A glutamine on a loop of the target, a bacterial thioesterase, lay among framework and CDR residues of the starting nanobody. Beside it, the target's strands presented a mix of charged and nonpolar side chains.

Target: MGPTVVEEGEFAGWMMWPQDPFEHAAGPFYFRKDEQGPVCAFRAEERHMNGLGSLHGGCFMSFADFALFGIATDELHGSEEGGAAVTVAFNAEFLAGAKPGDWIEARGEVLKAGRSILFVRGIITANGTPCLNFSGTLKRVRR

Starting nanobody: QVQLVESGGGLVQPGRSLRLSCAASGYTSIIALMAWYRQAPGKQRELVASIFIGMKPKYADSVKGRFTISRDNGKNTVYLQMNSLKPEDTAVYYCNVGSGQYWGQGTQVTVSS

The predicted pose of the binder on its target:
């Protein structure tokens, strides 16, 4: 089942993947394209915080993993039917924290898209300020 | 409060160059996404170029090879070098940061014989 368009609320018009229970628990996280390309986002809430009141490092990493696929959406969903991918490498550097109410956004680029392997990088921002530098390697798999 | 001040616009003949600057103030950290948009009379505002920190710049097809976006992170300043200007480049050019959150007031670029 592919992504669905959100119908109500702040993210009306954005897309999400309804078949990913972990992503829904950690996020939910949203994706769309704008004039500057693929963009992933969510609004930070209290439930995303660690014990010190800042966005949990695991939430950052879960969102970055989601964003690898969002950033690479065109390369993953070209003309190839039934294609899927998994993350086989992930790296991140934590640059700054985020707080409840912050607009959390990820953008990036595909460095290389081969037959089986994609190399992707990005940065997560909170209200425009860099918070996480990340990269990942995606491997296409058969469904 | 964030303020954006554009400069460098003007009237030039076709084939000439201009360099636009936009200084952002009111930020205490590096701005991740900085962009230039333009709006010609009777047309919708369109993206010209954007630069996301650490990433390769993006350009509208109509300006690729002629325009270069760059940034000075220490000054939170973004530049647009516009070479080989054409009459169709005539527009008000706007600086944008924060994924559309902050806009400058614009600077006019007119390319005419």
């Amino acid at each position: 089942m592919g992504p669905t368009v959100v119908e109500e609320g702040e993210f009306a018009g954005w897309m999400m993947w309804p078949q990913d229970p972990f992503e829904h628990a950690a996020g939910p996280f949203y994706f769309r394209k704008d004039e500057q390309g693929p963009v992933c986002a969510f609004r930070a809430e209290e439930r995303h915080m660690n014990g010190l009141g800042s966005l949990h490092g695991g939430c950052f990493m879960s969102f970055a993993d989601f964003a690898l696929f969002g950033i690479a959406t065109d390369e993953l969903h070209g003309s190839e039917e039934g294609g899927a991918a998994v993350t086989v490498a992930f790296n991140a550097e934590f640059l700054a924290g985020a707080k409840p109410g912050d607009w959390i956004e990820a953008r990036g680029e595909v460095l290389k898209a081969g037959r089986s392997i994609l190399f992707v990088r990005g940065i997560i921002t909170a209200n425009g300020t860099p918070c996480l530098n990340f990269s990942g390697t995606l491997k296409r798999v058969r469904r | 409060q964030v303020q954006l001040v554009e400069s460098g616009g003007g009237l030039v003949q076709p084939g000439r160059s201009l360099r636009l600057s936009c200084a952002a103030s009111g930020y205490t950290s590096i701005i991740a996404l900085m962009a230039w948009y333009r709006q010609a009379p009777g047309k919708q505002r369109e993206l010209v170029a954007s630069i996301f920190i650490g990433m390769k710049p993006k350009y509208a097809d109509s300006v690729k090879g002629r325009f270069t976006i760059s940034r000075d992170n220490g000054k939170n300043t973004v530049y647009l070098q516009m070479n080989s200007l054409k009459p169709e480049d005539t527009a008000v050019y706007y600086c944008n940061v924060g994924s559309g959150q902050y806009w400058g007031q614009g600077t006019q670029v007119t390319v005419s014989s």

Every structure and binding outcome here was predicted by modeling, not measured. Numbering is sequential along each chain and follows no antibody scheme.

The glutamine, target Gln36, met binder Leu33, Tyr37, Leu47, Ser50 and Lys58. CDR1 also reached target Gly128 to Pro130, CDR2 covered the strands around target Arg107 and Arg121, and CDR3 met target Glu105. This nanobody served as the initial working design.

The first design carried M55H in CDR2, where methionine lay against target Gly108, Glu109, Arg121 and Gly122. Predicted affinity was essentially unchanged, and methionine stayed. Histidine touched only Glu109, through packing and a hydrogen bond, which together with new contacts elsewhere may have offset the lost coverage.

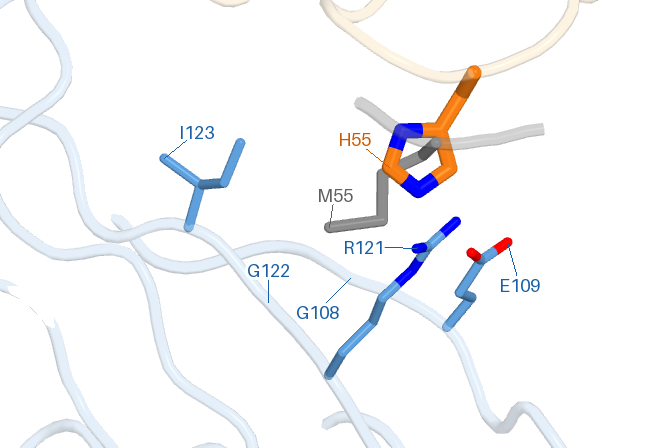
M55H is shown near target Glu109 and Arg121, with the old side chain gray, the new one orange and target residues blue. These views use one predicted model apiece and draw its polar contacts as dashes; the description keeps to bonds found in a majority of the models.

S99R replaced the CDR3 serine that hydrogen-bonded to target Glu105. It was predicted to destabilize the complex severely and was dropped. No reliable pose emerged, but arginine may have been too long, and poorly suited by charge to nearby target Arg107.

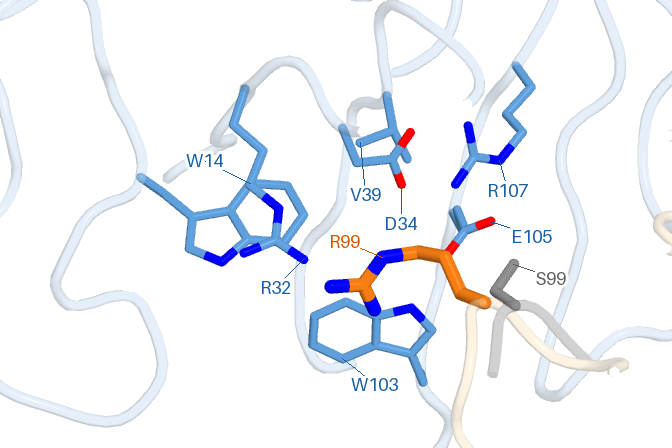
S99R is shown with target Glu105 and Arg107.

M55N put a short amide in place of the methionine spanning target Gly108, Glu109, Arg121 and Gly122. The substitution was computed to be neutral and was not kept. Asparagine only grazed Arg121, and binder Gly54 lost its bond to that residue. New hydrogen bonds from binder Tyr27 and Leu47 possibly compensated.

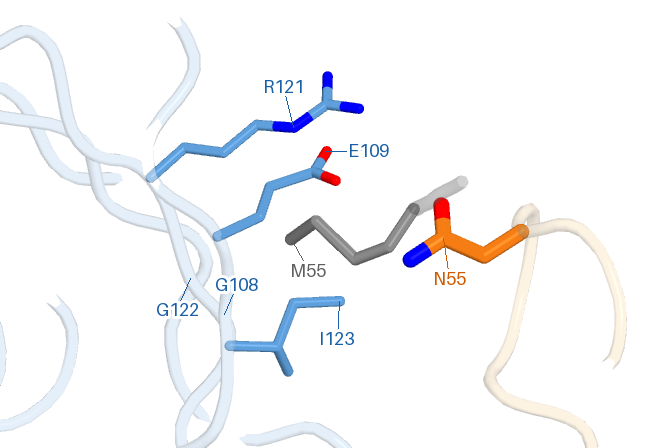
M55N is shown beside target Glu109 and Arg121.

M55Q offered the same methionine's patch a longer amide. This design was expected to reduce affinity, so methionine remained. Without a dependable pose, contacts could not explain why glutamine fared worse than asparagine.

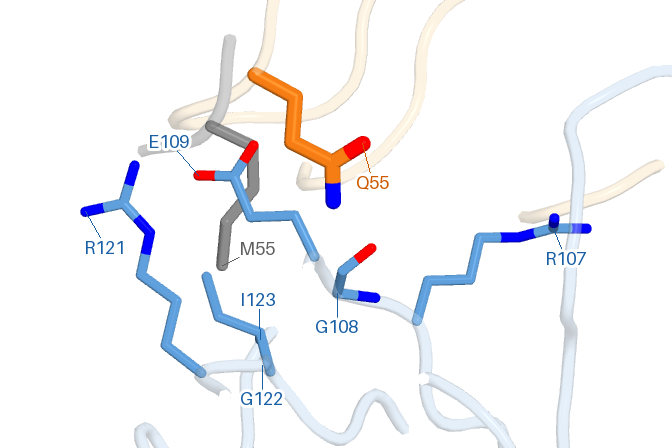
M55Q appears with target Gly108, Glu109 and Arg121.

S99A removed the binder hydroxyl that bonded to target Glu105. The result was a predicted loss, and serine was retained. The pose was uncertain, though the missing hydrogen bond was a plausible cost.

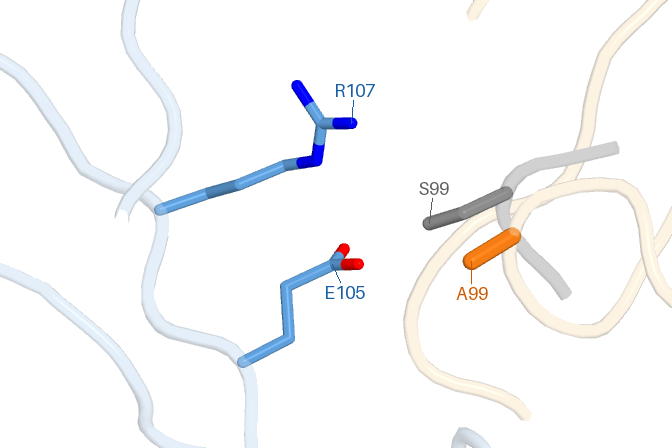
S99A appears beside target Glu105 and Arg107.

F52W enlarged the CDR2 ring resting on target Arg107 and Ile123. Computed to be unfavorable, it was set aside. The variant could not be placed with confidence; perhaps the indole was too large for the space that phenylalanine filled.

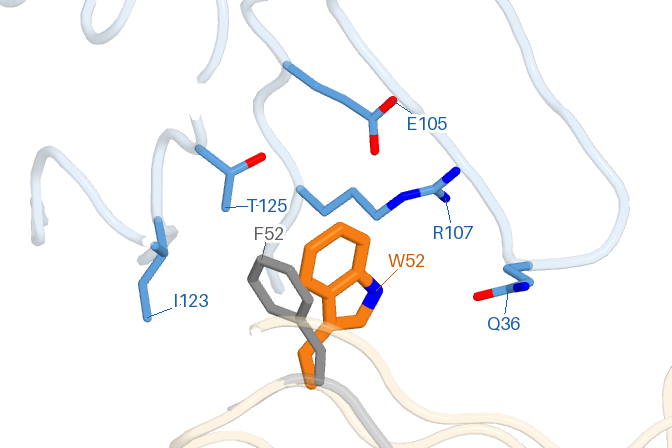
The F52W variant is laid onto the earlier design's pose, near target Arg107 and Ile123.

At the base of CDR3, N96T replaced an asparagine that only brushed target Gln36. It was expected to enhance affinity and entered the working design. Threonine made no lasting target contact, but binder Tyr27 gained a hydrogen bond to the backbone of target Asn127, and binder Gln101 met target Trp103. Binder Ser29 lost its bond to target Thr129. The benefit was probably indirect, with the strand-favoring threonine adjusting how the loops sat.

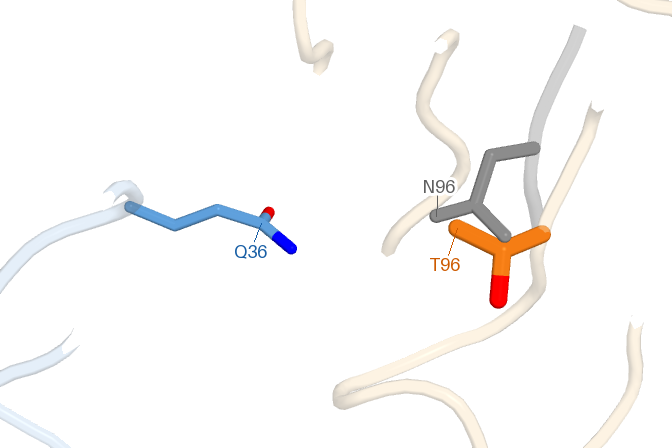
N96T is shown with target Gln36.

S99T added a methyl group to binder Ser99, which now bonded to both target Glu105 and Arg107. A large predicted loss followed, and serine stayed. No trustworthy pose was obtained, leaving crowding by the branched side chain as only a possibility.

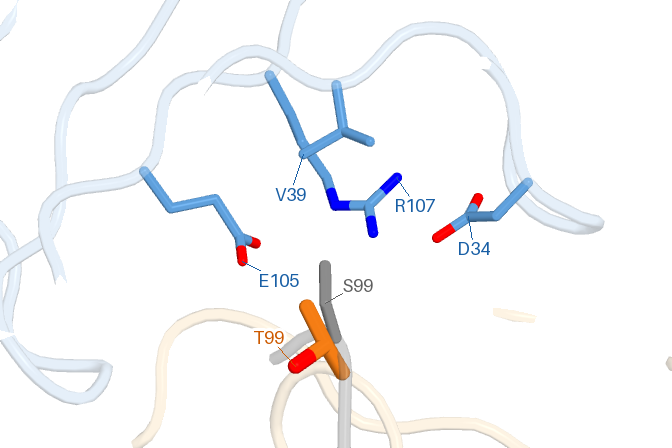
S99T is shown among target Val39, Glu105 and Arg107.

In CDR1, I31H replaced an isoleucine in marginal contact with target Gly128. The design was expected to reduce affinity sharply and was discarded. Its pose was unresolved. So slight a contact hardly explained the result, and isoleucine may instead have supported the loop's shape.

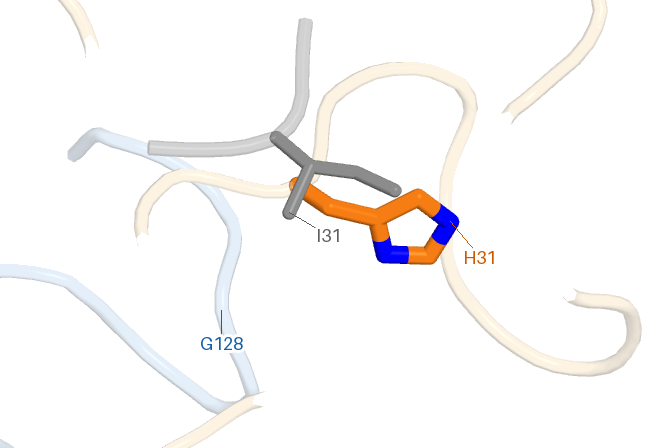
I31H appears next to target Gly128.

K58N shortened the CDR2 lysine that hydrogen-bonded to the backbone of target Gln36. It was predicted to destabilize the complex, and lysine was kept. Asparagine bonded to the backbone of target Glu35 instead. Lysine's reach, or its positive charge beside that acidic residue, may have suited the loop better.

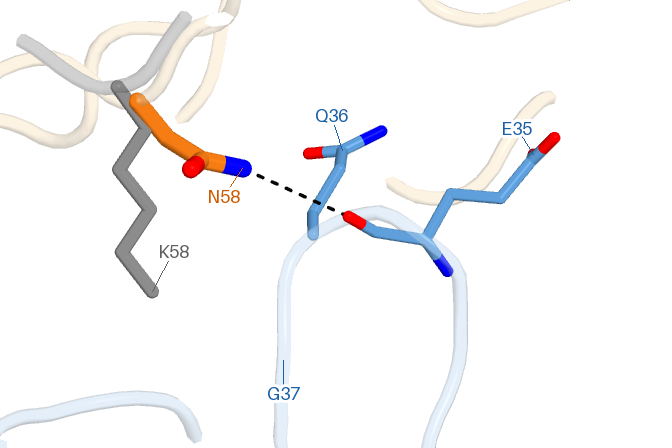
K58N is shown by target Glu35 and Gln36.

Q101L changed the CDR3 glutamine lying against target Trp103. This brought a predicted gain, and it joined N96T in the working design. Leucine kept the tryptophan contact and also touched target Asn127, suggesting that a nonpolar side chain better matched the aromatic surface.

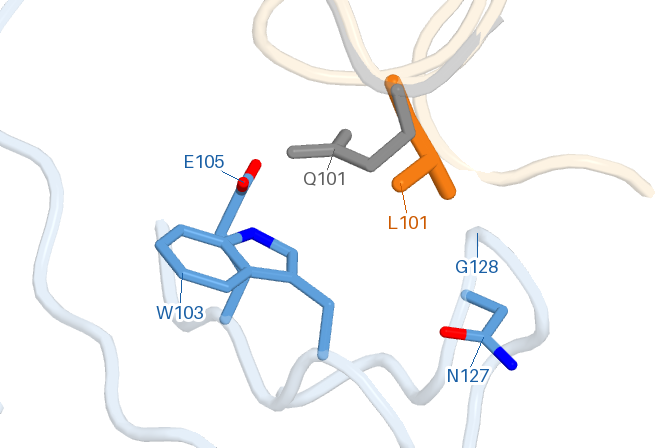
Q101L is shown with target Trp103 and Asn127.

On this new background, S99T again replaced the serine bonded to target Glu105 and Arg107. It was computed to be strongly unfavorable and was not adopted. Threonine still bonded to both partners, so the contacts did not explain the loss. Its methyl group may have imposed strain.

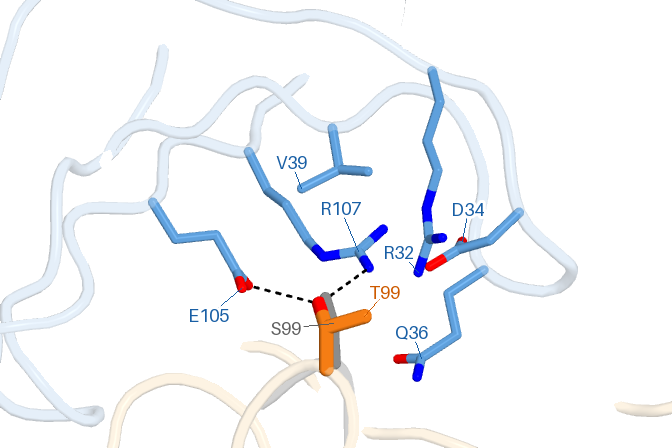
S99T appears with target Gln36, Glu105 and Arg107.

S99D put a negative charge where serine engaged the same target pair. The complex was predicted to be greatly destabilized, leaving the working design unchanged. The nanobody took a different pose, with aspartate bonding to target His77 and touching target Gly82 and Gly83. Repulsion from Glu105 may have disfavored the original arrangement.

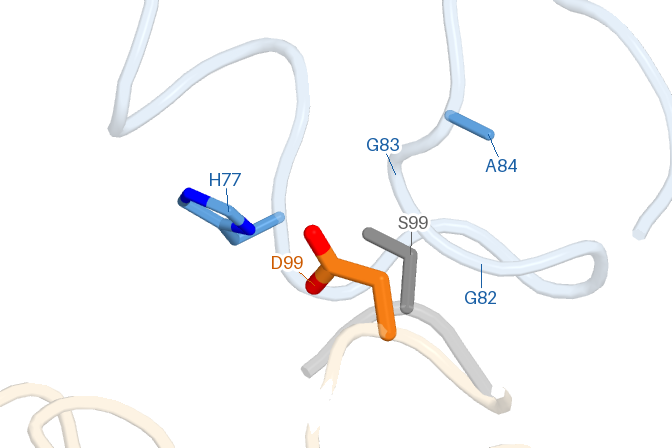
S99D is shown near target His77, Gly82 and Gly83, with the old binder laid onto the new pose.

A32V enlarged a CDR1 alanine whose backbone hydrogen-bonded to that of target Gly128. Affinity was expected to fall, so alanine stayed. Valine touched target Ile123, Thr125 and Pro130, but the backbone bond disappeared. Its bulk probably held the main chains apart.

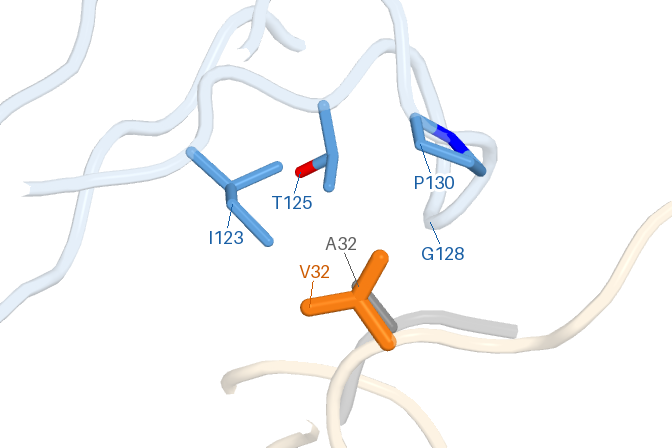
A32V is shown among target Ile123, Thr125, Gly128 and Pro130.

L33F introduced a ring at the CDR1 leucine contacting target Gln36 and Arg107. This design was computed to be unfavorable and was dropped. Phenylalanine kept both partners, while Gln36 lost its packing with binder Ser50 and gained some with binder Lys58. The ring may have nudged the glutamine out of its seat.

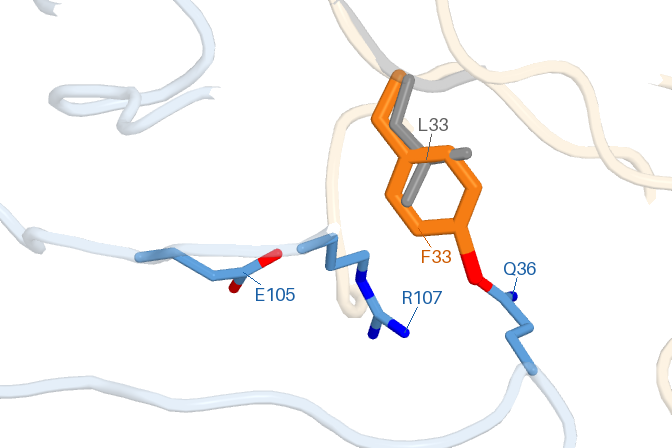
L33F appears with target Gln36 and Arg107.

Y27Q replaced the CDR1 tyrosine that hydrogen-bonded to the backbone of target Asn127 and lay against target Gly128. The predicted loss was large, and tyrosine was retained. Glutamine bonded to target Thr129 instead, and although contacts appeared elsewhere, binder Leu101 came away from target Trp103. The ring's length and rigidity may have helped hold the nanobody in place over this loop.

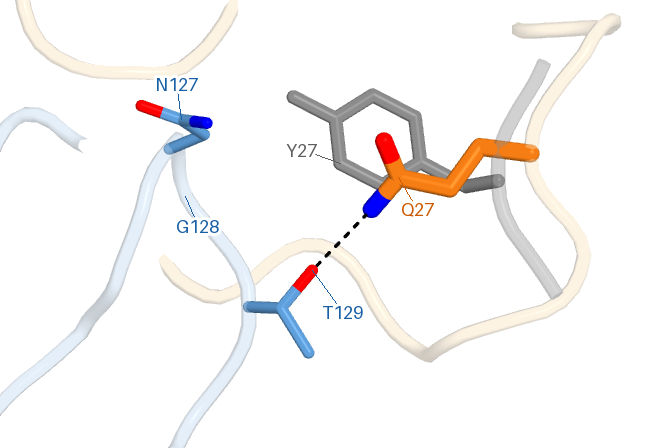
Y27Q is shown with target Asn127, Gly128 and Thr129.

S50A removed the hydroxyl from a CDR2 serine resting against target Gln36. Predicted to stabilize the complex, it was carried forward with N96T and Q101L. The contacts were unchanged and gave no direct explanation. Alanine perhaps provided the same fit without the cost of burying a polar group.

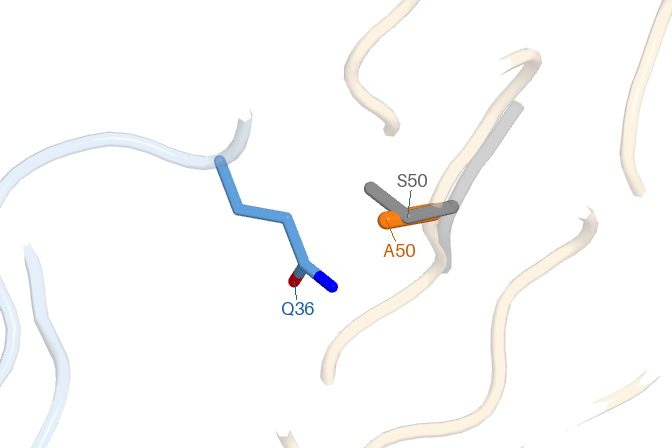
S50A is shown beside target Gln36.

M55F placed an aromatic ring at the CDR2 methionine, which by then touched target Gly108 and Glu109. The substitution was computed to be favorable and entered the working design. Phenylalanine kept both contacts and added target Arg121 and Ile123. The backbone of binder Gly98 gained a hydrogen bond to target Gln36, while binder Leu33 lost contact with target Gln36 and Arg107. A broad nonpolar ring probably covered these strands better than flexible methionine or the more polar histidine, asparagine and glutamine.

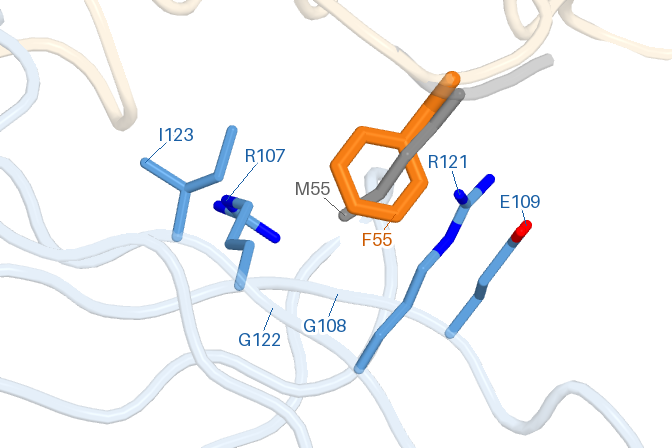
M55F appears among target Gly108, Glu109, Arg121 and Ile123.

The best design overall combined S50A, M55F, N96T and Q101L. Its interface was modeled with confidence, and its predicted affinity was far above that of the starting nanobody.

Final nanobody: QVQLVESGGGLVQPGRSLRLSCAASGYTSIIALMAWYRQAPGKQRELVAAIFIGFKPKYADSVKGRFTISRDNGKNTVYLQMNSLKPEDTAVYYCTVGSGLYWGQGTQVTVSS

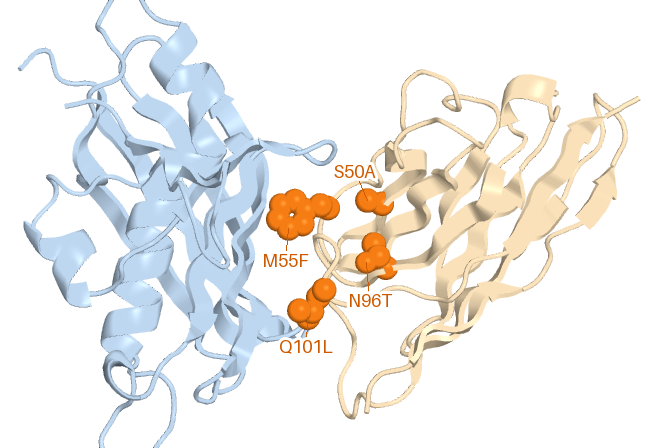
The whole final complex is shown with the target pale blue, the binder pale orange and the side chains that differ from the start as orange spheres.

The predictions favored a binder that surrounded target Gln36 with Tyr37, Leu47, a small nonpolar residue at position 50 and a long lysine at 58. Over the target's strands, they favored phenylalanine at binder positions 52 and 55, and leucine at 101 against target Trp103. Threonine was preferred to asparagine at binder position 96, probably for structural reasons. Binder position 99 called for serine to bridge target Glu105 and Arg107, since alanine, threonine, arginine and aspartate all brought predicted losses. Along target Asn127 to Pro130, the models favored keeping binder Tyr27, Ile31 and the small Ala32, with the hydrogen bonds that Tyr27 and Ala32 made to the target's backbone. In the binder, they argued against extra bulk at 32, 33 and 52, amides at 27 and 58, glutamine at 55, histidine at 31, and charge or branching at 99.